Biochemist: The target is a LuxR C-terminal-related transcriptional regulator from Henriciella, possibly just one domain of it. Target sequence: MIKQNDAGVLACENRSRLGRFQFLPSRTLSAGDFGLSAREAETLTFILQEIPLRDIAARMGVSMHTVDTFKRRLFEKLGVSTLAGAAAVAAAHLCGVTLQPAEEAEAA
The binder is a 92-residue minibinder. Starting sequence: SRLPYSEALRLVEEILREQERQLRRLFRRFYRLDDEELREIERRFEEYNRRAAEIILSAEDREKIQRRARELFARFIREVVREWDRAVARAQ

Predicted starting complex, target first:
């Protein structure tokens, strides 16, 4: 079954003979991920949620020019050139395959 | 916490299969690729798969295997995204 989290990342549970796979965020984005500043990480979090840039500016209490600056800097640090690329890279970074052994799955 | 080799191999194979499913989900969602475009990216994943299995299997336990697999997948996605974005930009 697939679940979405607040970061817009696809989360799902799959079963195999080795246990359950979960595509859940192992952690949230923070300052230092990819060498990002706190404001850049906050911007990327909103991009991952597919929030339009103008709404990001409003949520962060800054101008569109300032959000555009954060965007340019985070794009450089991620090595991407599009919002889609930034979102895909961030999502892949946050979501890992977590396998829980079947015997320790608490009979779930 | 060390896994026997055969169990480590099966774990790595399952992880790579799930990474392929995740690859399709990521690119359909954020790039809205059609099936032909996805096949190209899946072909790139096949090349990654061969090398990644060897690197991931050198880890000795479940946690290290999962961490290494996650790190390699994130790197792979970053490289594919970068190349894809350049190709799209040149076509415009």
């Amino acid at each position: 079954m697939i679940k979405q989290n607040d970061a817009g990342v696809l989360a799902c549970e799959n079963r195999s003979r080795l246990g359950r796979f979960q595509f859940l965020p192992s952690r949230t984005l923070s300052a230092g991920d990819f060498g990002l500043s706190a404001r850049e990480a906050e911007t990327l979090t909103f991009i991952l949620q597919e929030i339009p840039l103008r709404d990001i500016a409003a949520r962060m209490g800054v101008s569109m020019h300032t959000v555009d600056t954060f965007k340019r800097r985070l794009f450089e640090k991620l090595g991407v050139s599009t919002l889609a690329g930034a979102a895909a890279v961030a999502a892949a970074h946050l979501c890992g395959v977590t396998l829980q052994p079947a015997e320790e799955a608490e009979a779930a | 916490s060390r896994l026997p080799y055969s169990e480590a191999l099966r774990l790595v194979e399952e992880i790579l299969r799930e990474q392929e499913r995740q690859l399709r989900r990521l690119f359909r969602r954020f790039y809205r690729l059609d099936d032909e475009e996805l096949r190209e990216i899946e072909r790139r994943f096949e090349e990654y798969n061969r090398r990644a299995a060897e690197i991931i299997l050198s880890a000795e336990d479940r946690e290290k295997i999962q961490r290494r697999a996650r790190e390699l997948f994130a790197r792979f996605i970053r490289e594919v995204v970068r190349e894809w974005d350049r190709a799209v930009a040149r076509a415009q």
How does it sit?

Structural biologist: The contacts come from the binder's first and third helices. On helix 1, Leu11, Ile15 and Glu18 lie near the target's Val97 and Leu99, while Phe30 and Tyr31 reach the target helix around Ala84 to Ala88. On helix 3, Gln66 and Arg70 sit by Leu99 and Gly96, and Asp85 hydrogen-bonds at Ser81 and Thr82. Both the structures and the binding outcomes we discuss are output from a structure prediction model; none of it is measured.

Biochemist: This design is the first parent, then. If the binder carried Arg25→Phe + Tyr31→Pro + Arg62→His, would its binding to the target get stronger?

Structural biologist: No, it is predicted to weaken greatly, and the parent stays. The model no longer settles on a way to dock the mutant. In the parent, Tyr31 packs on the target's Ala84 and Gly85 and hydrogen-bonds to the backbone of Gly85, whereas Arg25 and Arg62 only graze the target. Proline can't make that hydrogen bond and tends to disrupt helices, which probably hurts, but the three mutations aren't separated.

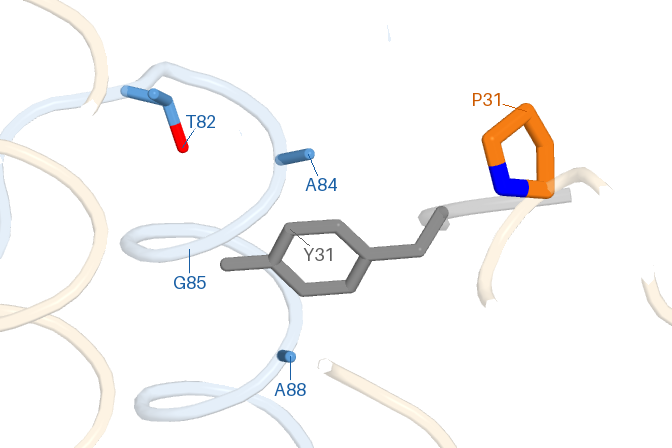
Tyr31→Pro laid onto the parent's pose, with the old side chain gray, the new one orange and target residues Thr82, Ala84, Gly85 and Ala88 blue. The close-ups each come from a single predicted structure, whose polar contacts are dashed; the description keeps to bonds found in a majority of the models.

Biochemist: Is Glu14→Asn + Ile15→Val + Tyr31→Trp, all on helix 1, expected to increase the affinity of the binder for the target?

Structural biologist: No; a large decrease is expected, again without a dependable pose. The parent's Glu14 packs on Leu18 and Phe21 of the target, Ile15 on Val97, and Tyr31 on Ala84 and Gly85. Tryptophan keeps an aromatic ring at 31 but is bulkier and lacks tyrosine's hydroxyl, a plausible part of the problem. The parent is unchanged.

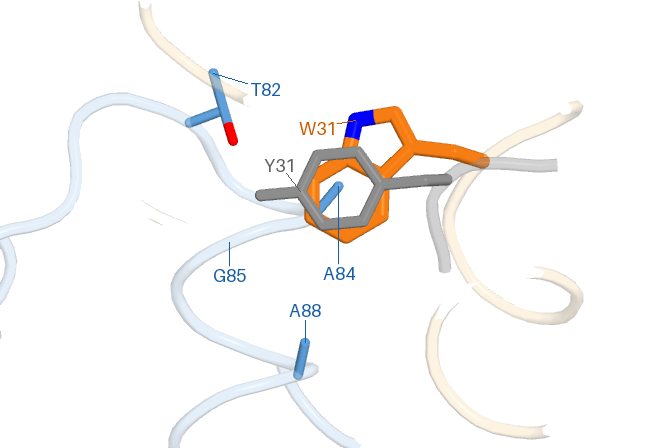
Tyr31→Trp laid onto the parent's pose, beside target residues Thr82, Ala84, Gly85 and Ala88.

Biochemist: Is binding gained or reduced with Leu11→Met + Glu18→Ile + Tyr31→Trp?

Structural biologist: Reduced, and by a lot, according to the prediction; the parent holds. No reliable placement emerges. Before the change, Leu11 packs on the target's Leu99, and Glu18 hydrogen-bonds to Asn14 while touching Phe23 and Val97. Isoleucine can't make a side-chain hydrogen bond to Asn14, which may contribute, but Trp31 is present here too, so the blame can't be assigned.

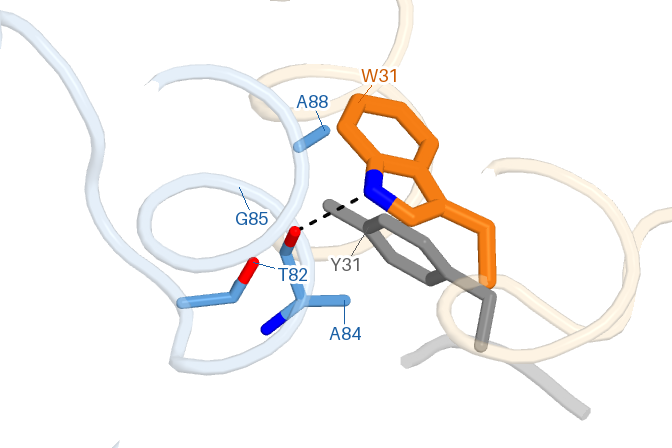
Tyr31→Trp beside target residues Thr82, Ala84, Gly85 and Ala88.

Biochemist: Where does the Phe30→Leu + Arg82→Gly + Asp85→Ser mutant land relative to the parent?

Structural biologist: Far below it, by prediction, so the parent remains. The docking becomes uncertain. Phe30 had packed on the target's Glu50, Ala84, Ala87 and Ala88, and Asp85 had hydrogen-bonded to Ser81 and Thr82; Arg82 only brushed Gly79. Serine is shorter than aspartate and uncharged, so it may not replace those bonds, though the leucine or glycine could matter as much.

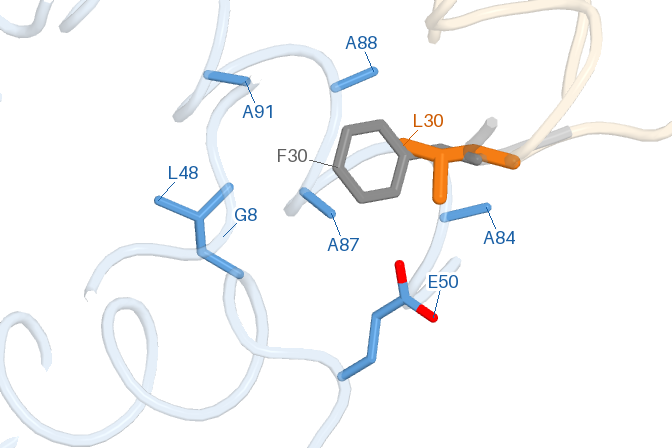
Phe30→Leu laid onto the parent's pose, with target residues Gly8, Leu48, Glu50, Ala84, Ala87, Ala88 and Ala91.

Biochemist: Describe the change in predicted affinity resulting from Tyr31→Val + Arg70→Ile + Arg78→Val, which touches both helices.

Structural biologist: Predicted affinity falls steeply, and the parent stays in place. The mutant has no trustworthy pose. Valine has neither the ring nor the hydroxyl that Tyr31 brings to Ala84 and Gly85, which likely costs something. Arg70 packs on the target's Gly96 in the parent, and Arg78 lies only at the edge of Phe34, Leu78 and Val89. Their shares of the loss are unknown.

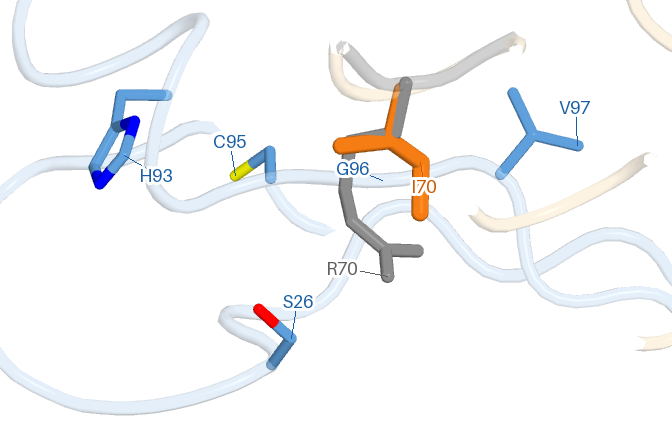
Arg70→Ile laid onto the parent's pose, near target residues Ser26, His93, Cys95, Gly96 and Val97.

Biochemist: Now a single mutation. If Phe30→Tyr went into the binder, would the complex with the target be more or less stable?

Structural biologist: Much less stable, the model predicts, and the parent is kept. One added hydroxyl is the whole difference, and the confident pose is gone. Phe30 lies against three alanines as well as Glu50, so the likely trouble is a polar group placed at a largely nonpolar surface.

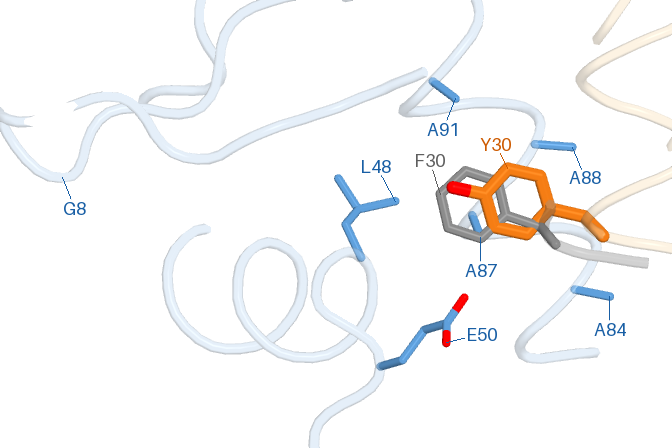
Phe30→Tyr near target residues Gly8, Leu48, Glu50, Ala84, Ala87, Ala88 and Ala91.

Biochemist: If the binder carried Leu11→Glu + Leu26→Ala + Asp85→Ser, would its binding get stronger?

Structural biologist: No, it would weaken sharply, by prediction, and the parent doesn't change. The model can't place this mutant with confidence. Leu11 packs on the target's Leu99 and Leu26 on Ala92, while Asp85 bonds to Ser81 and Thr82. A charged glutamate facing Leu99 is probably unfavorable, but all three positions lose something and the effects can't be divided.

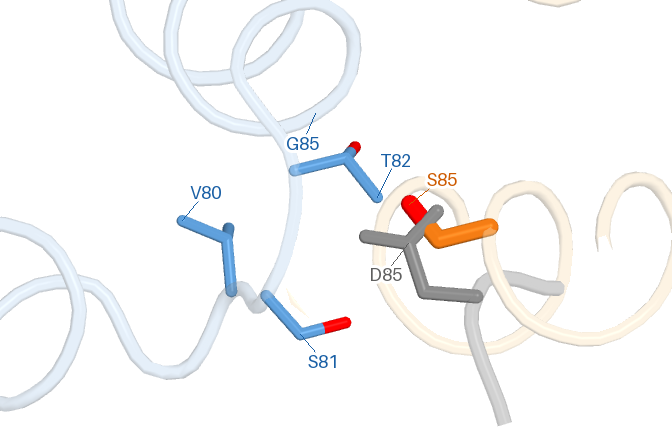
Asp85→Ser laid onto the parent's pose, near target residues Val80, Ser81, Thr82 and Gly85.

Biochemist: Is Arg25→Ala, alone on helix 1, expected to increase the affinity?

Structural biologist: Yes, an increase is expected, and this mutant becomes the parent. Arg25 only skimmed the target's Asn14; Ala25 packs on Ile2. Nearby, Leu26 also gains Ile2 and Phe30 gains Ala91, while Asp85 loses its bond to the Ser81 side chain. A small nonpolar residue probably suits Ile2 better than a long charged one.

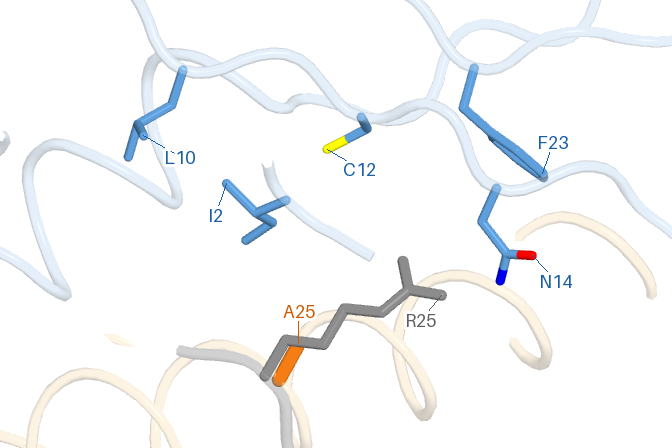
Arg25→Ala near target residues Ile2, Leu10, Cys12, Asn14 and Phe23.

Biochemist: With Ala25 in the parent, is binding gained or reduced with Phe30→Leu by itself?

Structural biologist: Reduced, and heavily, in the prediction; the Ala25 parent stands. Leucine is nonpolar too, yet the pose is lost. Phe30 now packs on Glu50, Ala84, Ala87, Ala88 and Ala91 of the target, and leucine lacks the flat aromatic ring, which seems to be needed there.

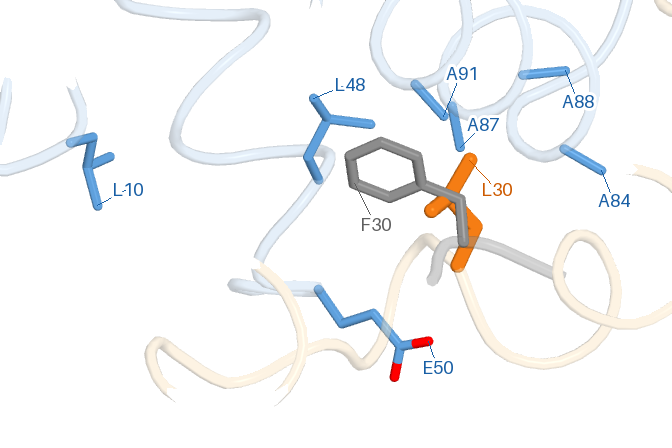
Phe30→Leu near target residues Leu10, Leu48, Glu50, Ala84, Ala87, Ala88 and Ala91.

Biochemist: Where does the Phe30→Gln mutant land relative to the parent?

Structural biologist: Far below it, as predicted, and the parent is retained. Nothing firm can be said about how the mutant docks. Glutamine gives up the ring and puts a polar amide among the target's alanines, a poor match in all likelihood.

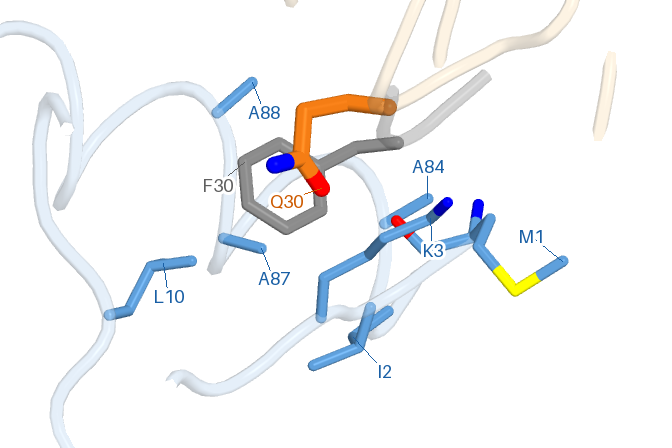
Phe30→Gln near target residues Met1, Ile2, Lys3, Leu10, Ala84, Ala87 and Ala88.

Biochemist: Describe the change in predicted affinity resulting from Phe30→His.

Structural biologist: Predicted affinity drops by a wide margin, leaving the parent as it was. Histidine is aromatic, but smaller and more polar than phenylalanine. With the pose unresolved, the best inference is that a ring alone isn't enough: it has to be nonpolar.

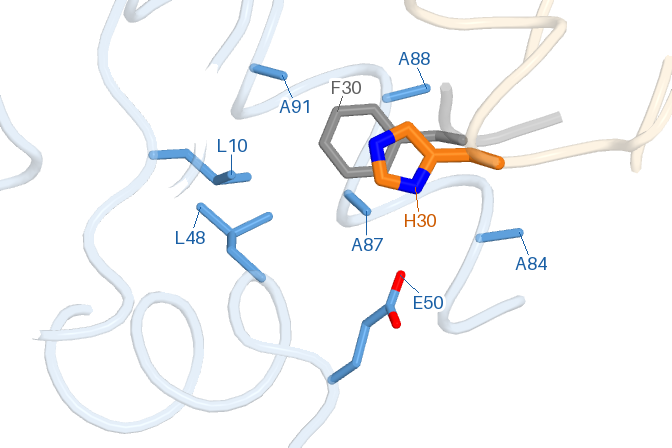
Phe30→His near target residues Leu10, Leu48, Glu50, Ala84, Ala87, Ala88 and Ala91.

Biochemist: If Glu18→Trp + Arg70→His + Val81→Ala went into the binder, would the complex be more or less stable?

Structural biologist: Far less stable, by prediction, so the parent carries on. This time there is a pose to examine, but it has shifted. Trp18 packs on the target's Phe23, Cys95 and Val97, and His70 on Arg27, His93 and Gly96. Ala81 only skims Val80, Gly85 and Val89, where Val81 packed. Phe30 loses Glu50, and Arg32 loses its salt bridge to the same residue. Alanine's smaller side chain may loosen that end, but the contacts don't settle which mutation is responsible.

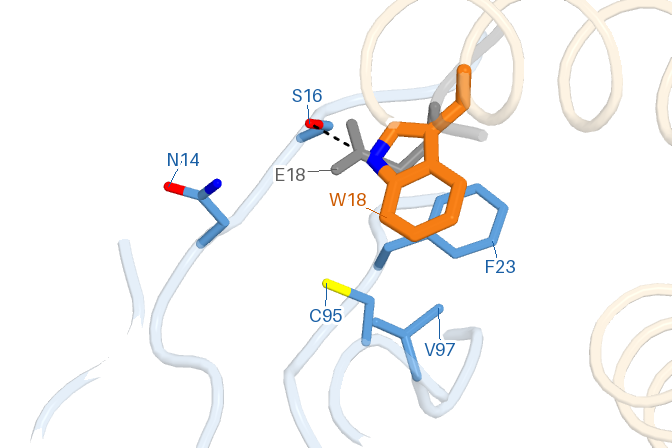
Glu18→Trp near target residues Asn14, Ser16, Phe23, Cys95 and Val97.

Biochemist: If the binder carried Glu18→Trp + Leu26→Ile + Gln66→Ile, would its binding get stronger?

Structural biologist: Yes, it is predicted to get stronger, and this triple mutant is the new parent. Trp18 gives up Glu18's hydrogen bond to Asn14 but still packs there, and on Cys12, Phe23 and Val97, with a hydrogen bond to the backbone of Cys95. Ile26 touches Leu10, Ala88, Ala91 and Ala92. Ile66 trades Gln66's hydrogen bond to the backbone of Leu99 for packing on Val97 and Leu99. More nonpolar surface against a nonpolar strand is a reasonable explanation, shared among the three.

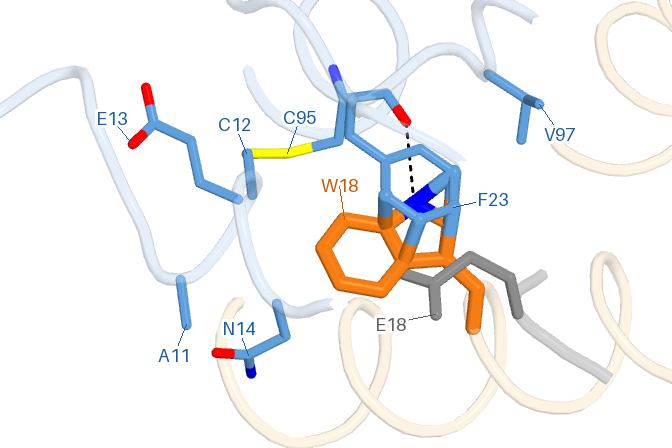
Glu18→Trp near target residues Ala11, Cys12, Glu13, Asn14, Phe23, Cys95 and Val97.

Biochemist: Is Phe30→Trp + Tyr31→Val + Phe73→Lys expected to increase the affinity over that parent?

Structural biologist: No; a large decrease is expected, and the parent remains. The pose is no longer credible. Phe30 packed on the target's Leu48, Glu50 and Ala87, Tyr31 on Ala84 and Gly85, and Phe73, on helix 3, on Ala92. Lysine puts a charge beside that alanine, which probably doesn't help, but the three changes are inseparable.

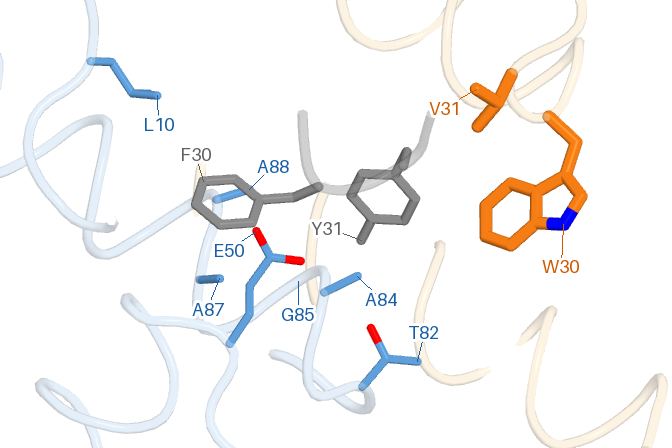
Phe30→Trp and Tyr31→Val laid onto the parent's pose, near target residues Leu10, Glu50, Thr82, Ala84, Gly85, Ala87 and Ala88.

Biochemist: Is binding gained or reduced with Arg62→Ala + Arg70→His + Ile77→Val, all on helix 3?

Structural biologist: Gained, the model predicts, and the parent moves on to this mutant. Arg70 hardly met the target at Gly96 and Val97; His70 packs on Arg27, His93, Cys95 and Gly96 and hydrogen-bonds to the backbone of His93. The other two give ground: Ala62 merely grazes Leu99, and Val77 keeps Ala92 but loses Val89. His70's new contacts are the likeliest source of the gain, though it isn't tested alone.

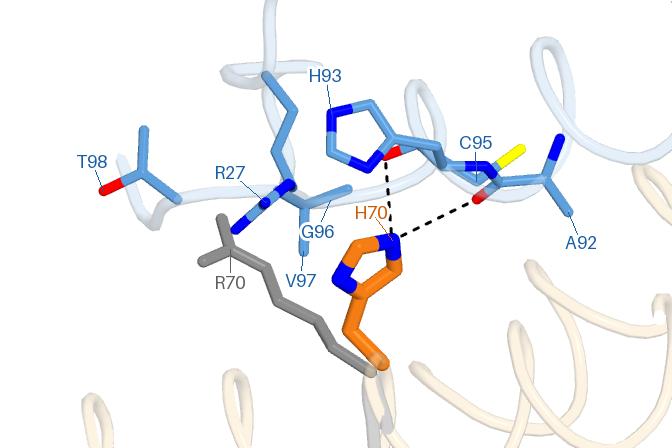
Arg70→His near target residues Arg27, Ala92, His93, Cys95, Gly96, Val97 and Thr98.

Biochemist: Where does the Arg29→Val + Ile66→Lys + Phe73→Trp mutant land relative to this parent?

Structural biologist: Below it, by prediction: a clear loss, though not a collapse, and the parent stays. Arg29 had a salt bridge with the target's Glu50 and a hydrogen bond to the backbone of Ile2; Val29 packs on Leu10 instead. Lys66 keeps Val97 but loses Leu99. Trp73 holds Ala92, adding a hydrogen bond to its backbone, but loses Cys95. Losing the positive charge opposite Glu50 is one likely cost among several.

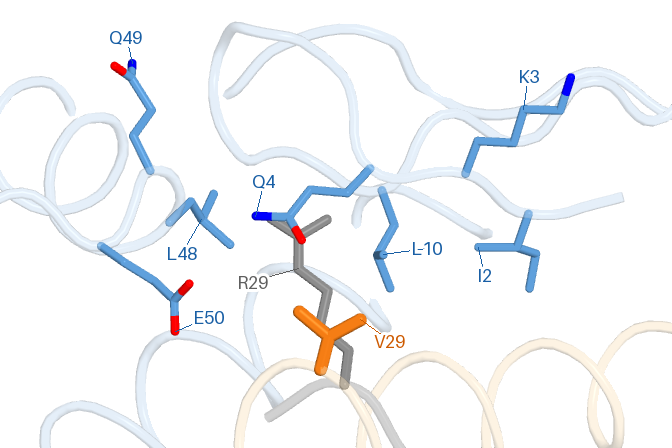
Arg29→Val near target residues Ile2, Lys3, Gln4, Leu10, Leu48, Gln49 and Glu50.

Biochemist: So which design ends up best?

Structural biologist: The parent with His70. It differs from the start by Glu18→Trp, Arg25→Ala, Leu26→Ile, Arg62→Ala, Gln66→Ile, Arg70→His and Ile77→Val, and it is predicted to bind far better than the start, with a confident interface. Final sequence: SRLPYSEALRLVEEILRWQERQLRAIFRRFYRLDDEELREIERRFEEYNRRAAEIILSAEDAEKIIRRAHELFARFVREVVREWDRAVARAQ

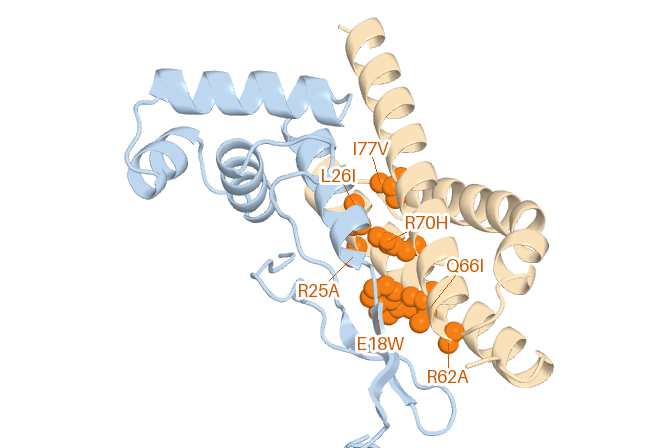
The whole final complex, with the target pale blue, the binder pale orange and the side chains that differ from the start shown as orange spheres.

Biochemist: What does this target want from a binder?

Structural biologist: The predictions favor, above all, phenylalanine at binder position 30, against the target's alanine-rich helix and Glu50. Leucine, tyrosine, glutamine and histidine each fail there alone, and tryptophan fails in company, so avoid polar groups and don't assume any nonpolar side chain will do. Tyrosine at 31 looks valuable for Ala84 and Gly85: proline, tryptophan and valine all appear only in losing mutants, though never alone. Asp85 deserves similar caution, since serine there features in two losing combinations.

Along the strand at Cys95 to Leu99, the favored pattern is broad and mostly nonpolar: Trp18 and Ile66, with His70 reaching the His93 backbone. Trp18 and His70 also appear in one losing mutant alongside Val81→Ala, so their benefit depends on context, and keeping Val81 seems prudent. At 25, small and nonpolar alanine beats arginine in a clean comparison. At 29, a long, positively charged side chain suits Glu50. Avoid putting charge at 11, 66 or 73, which face nonpolar residues, though that advice rests on combined mutations only. Whether any of these designs truly binds is still unknown.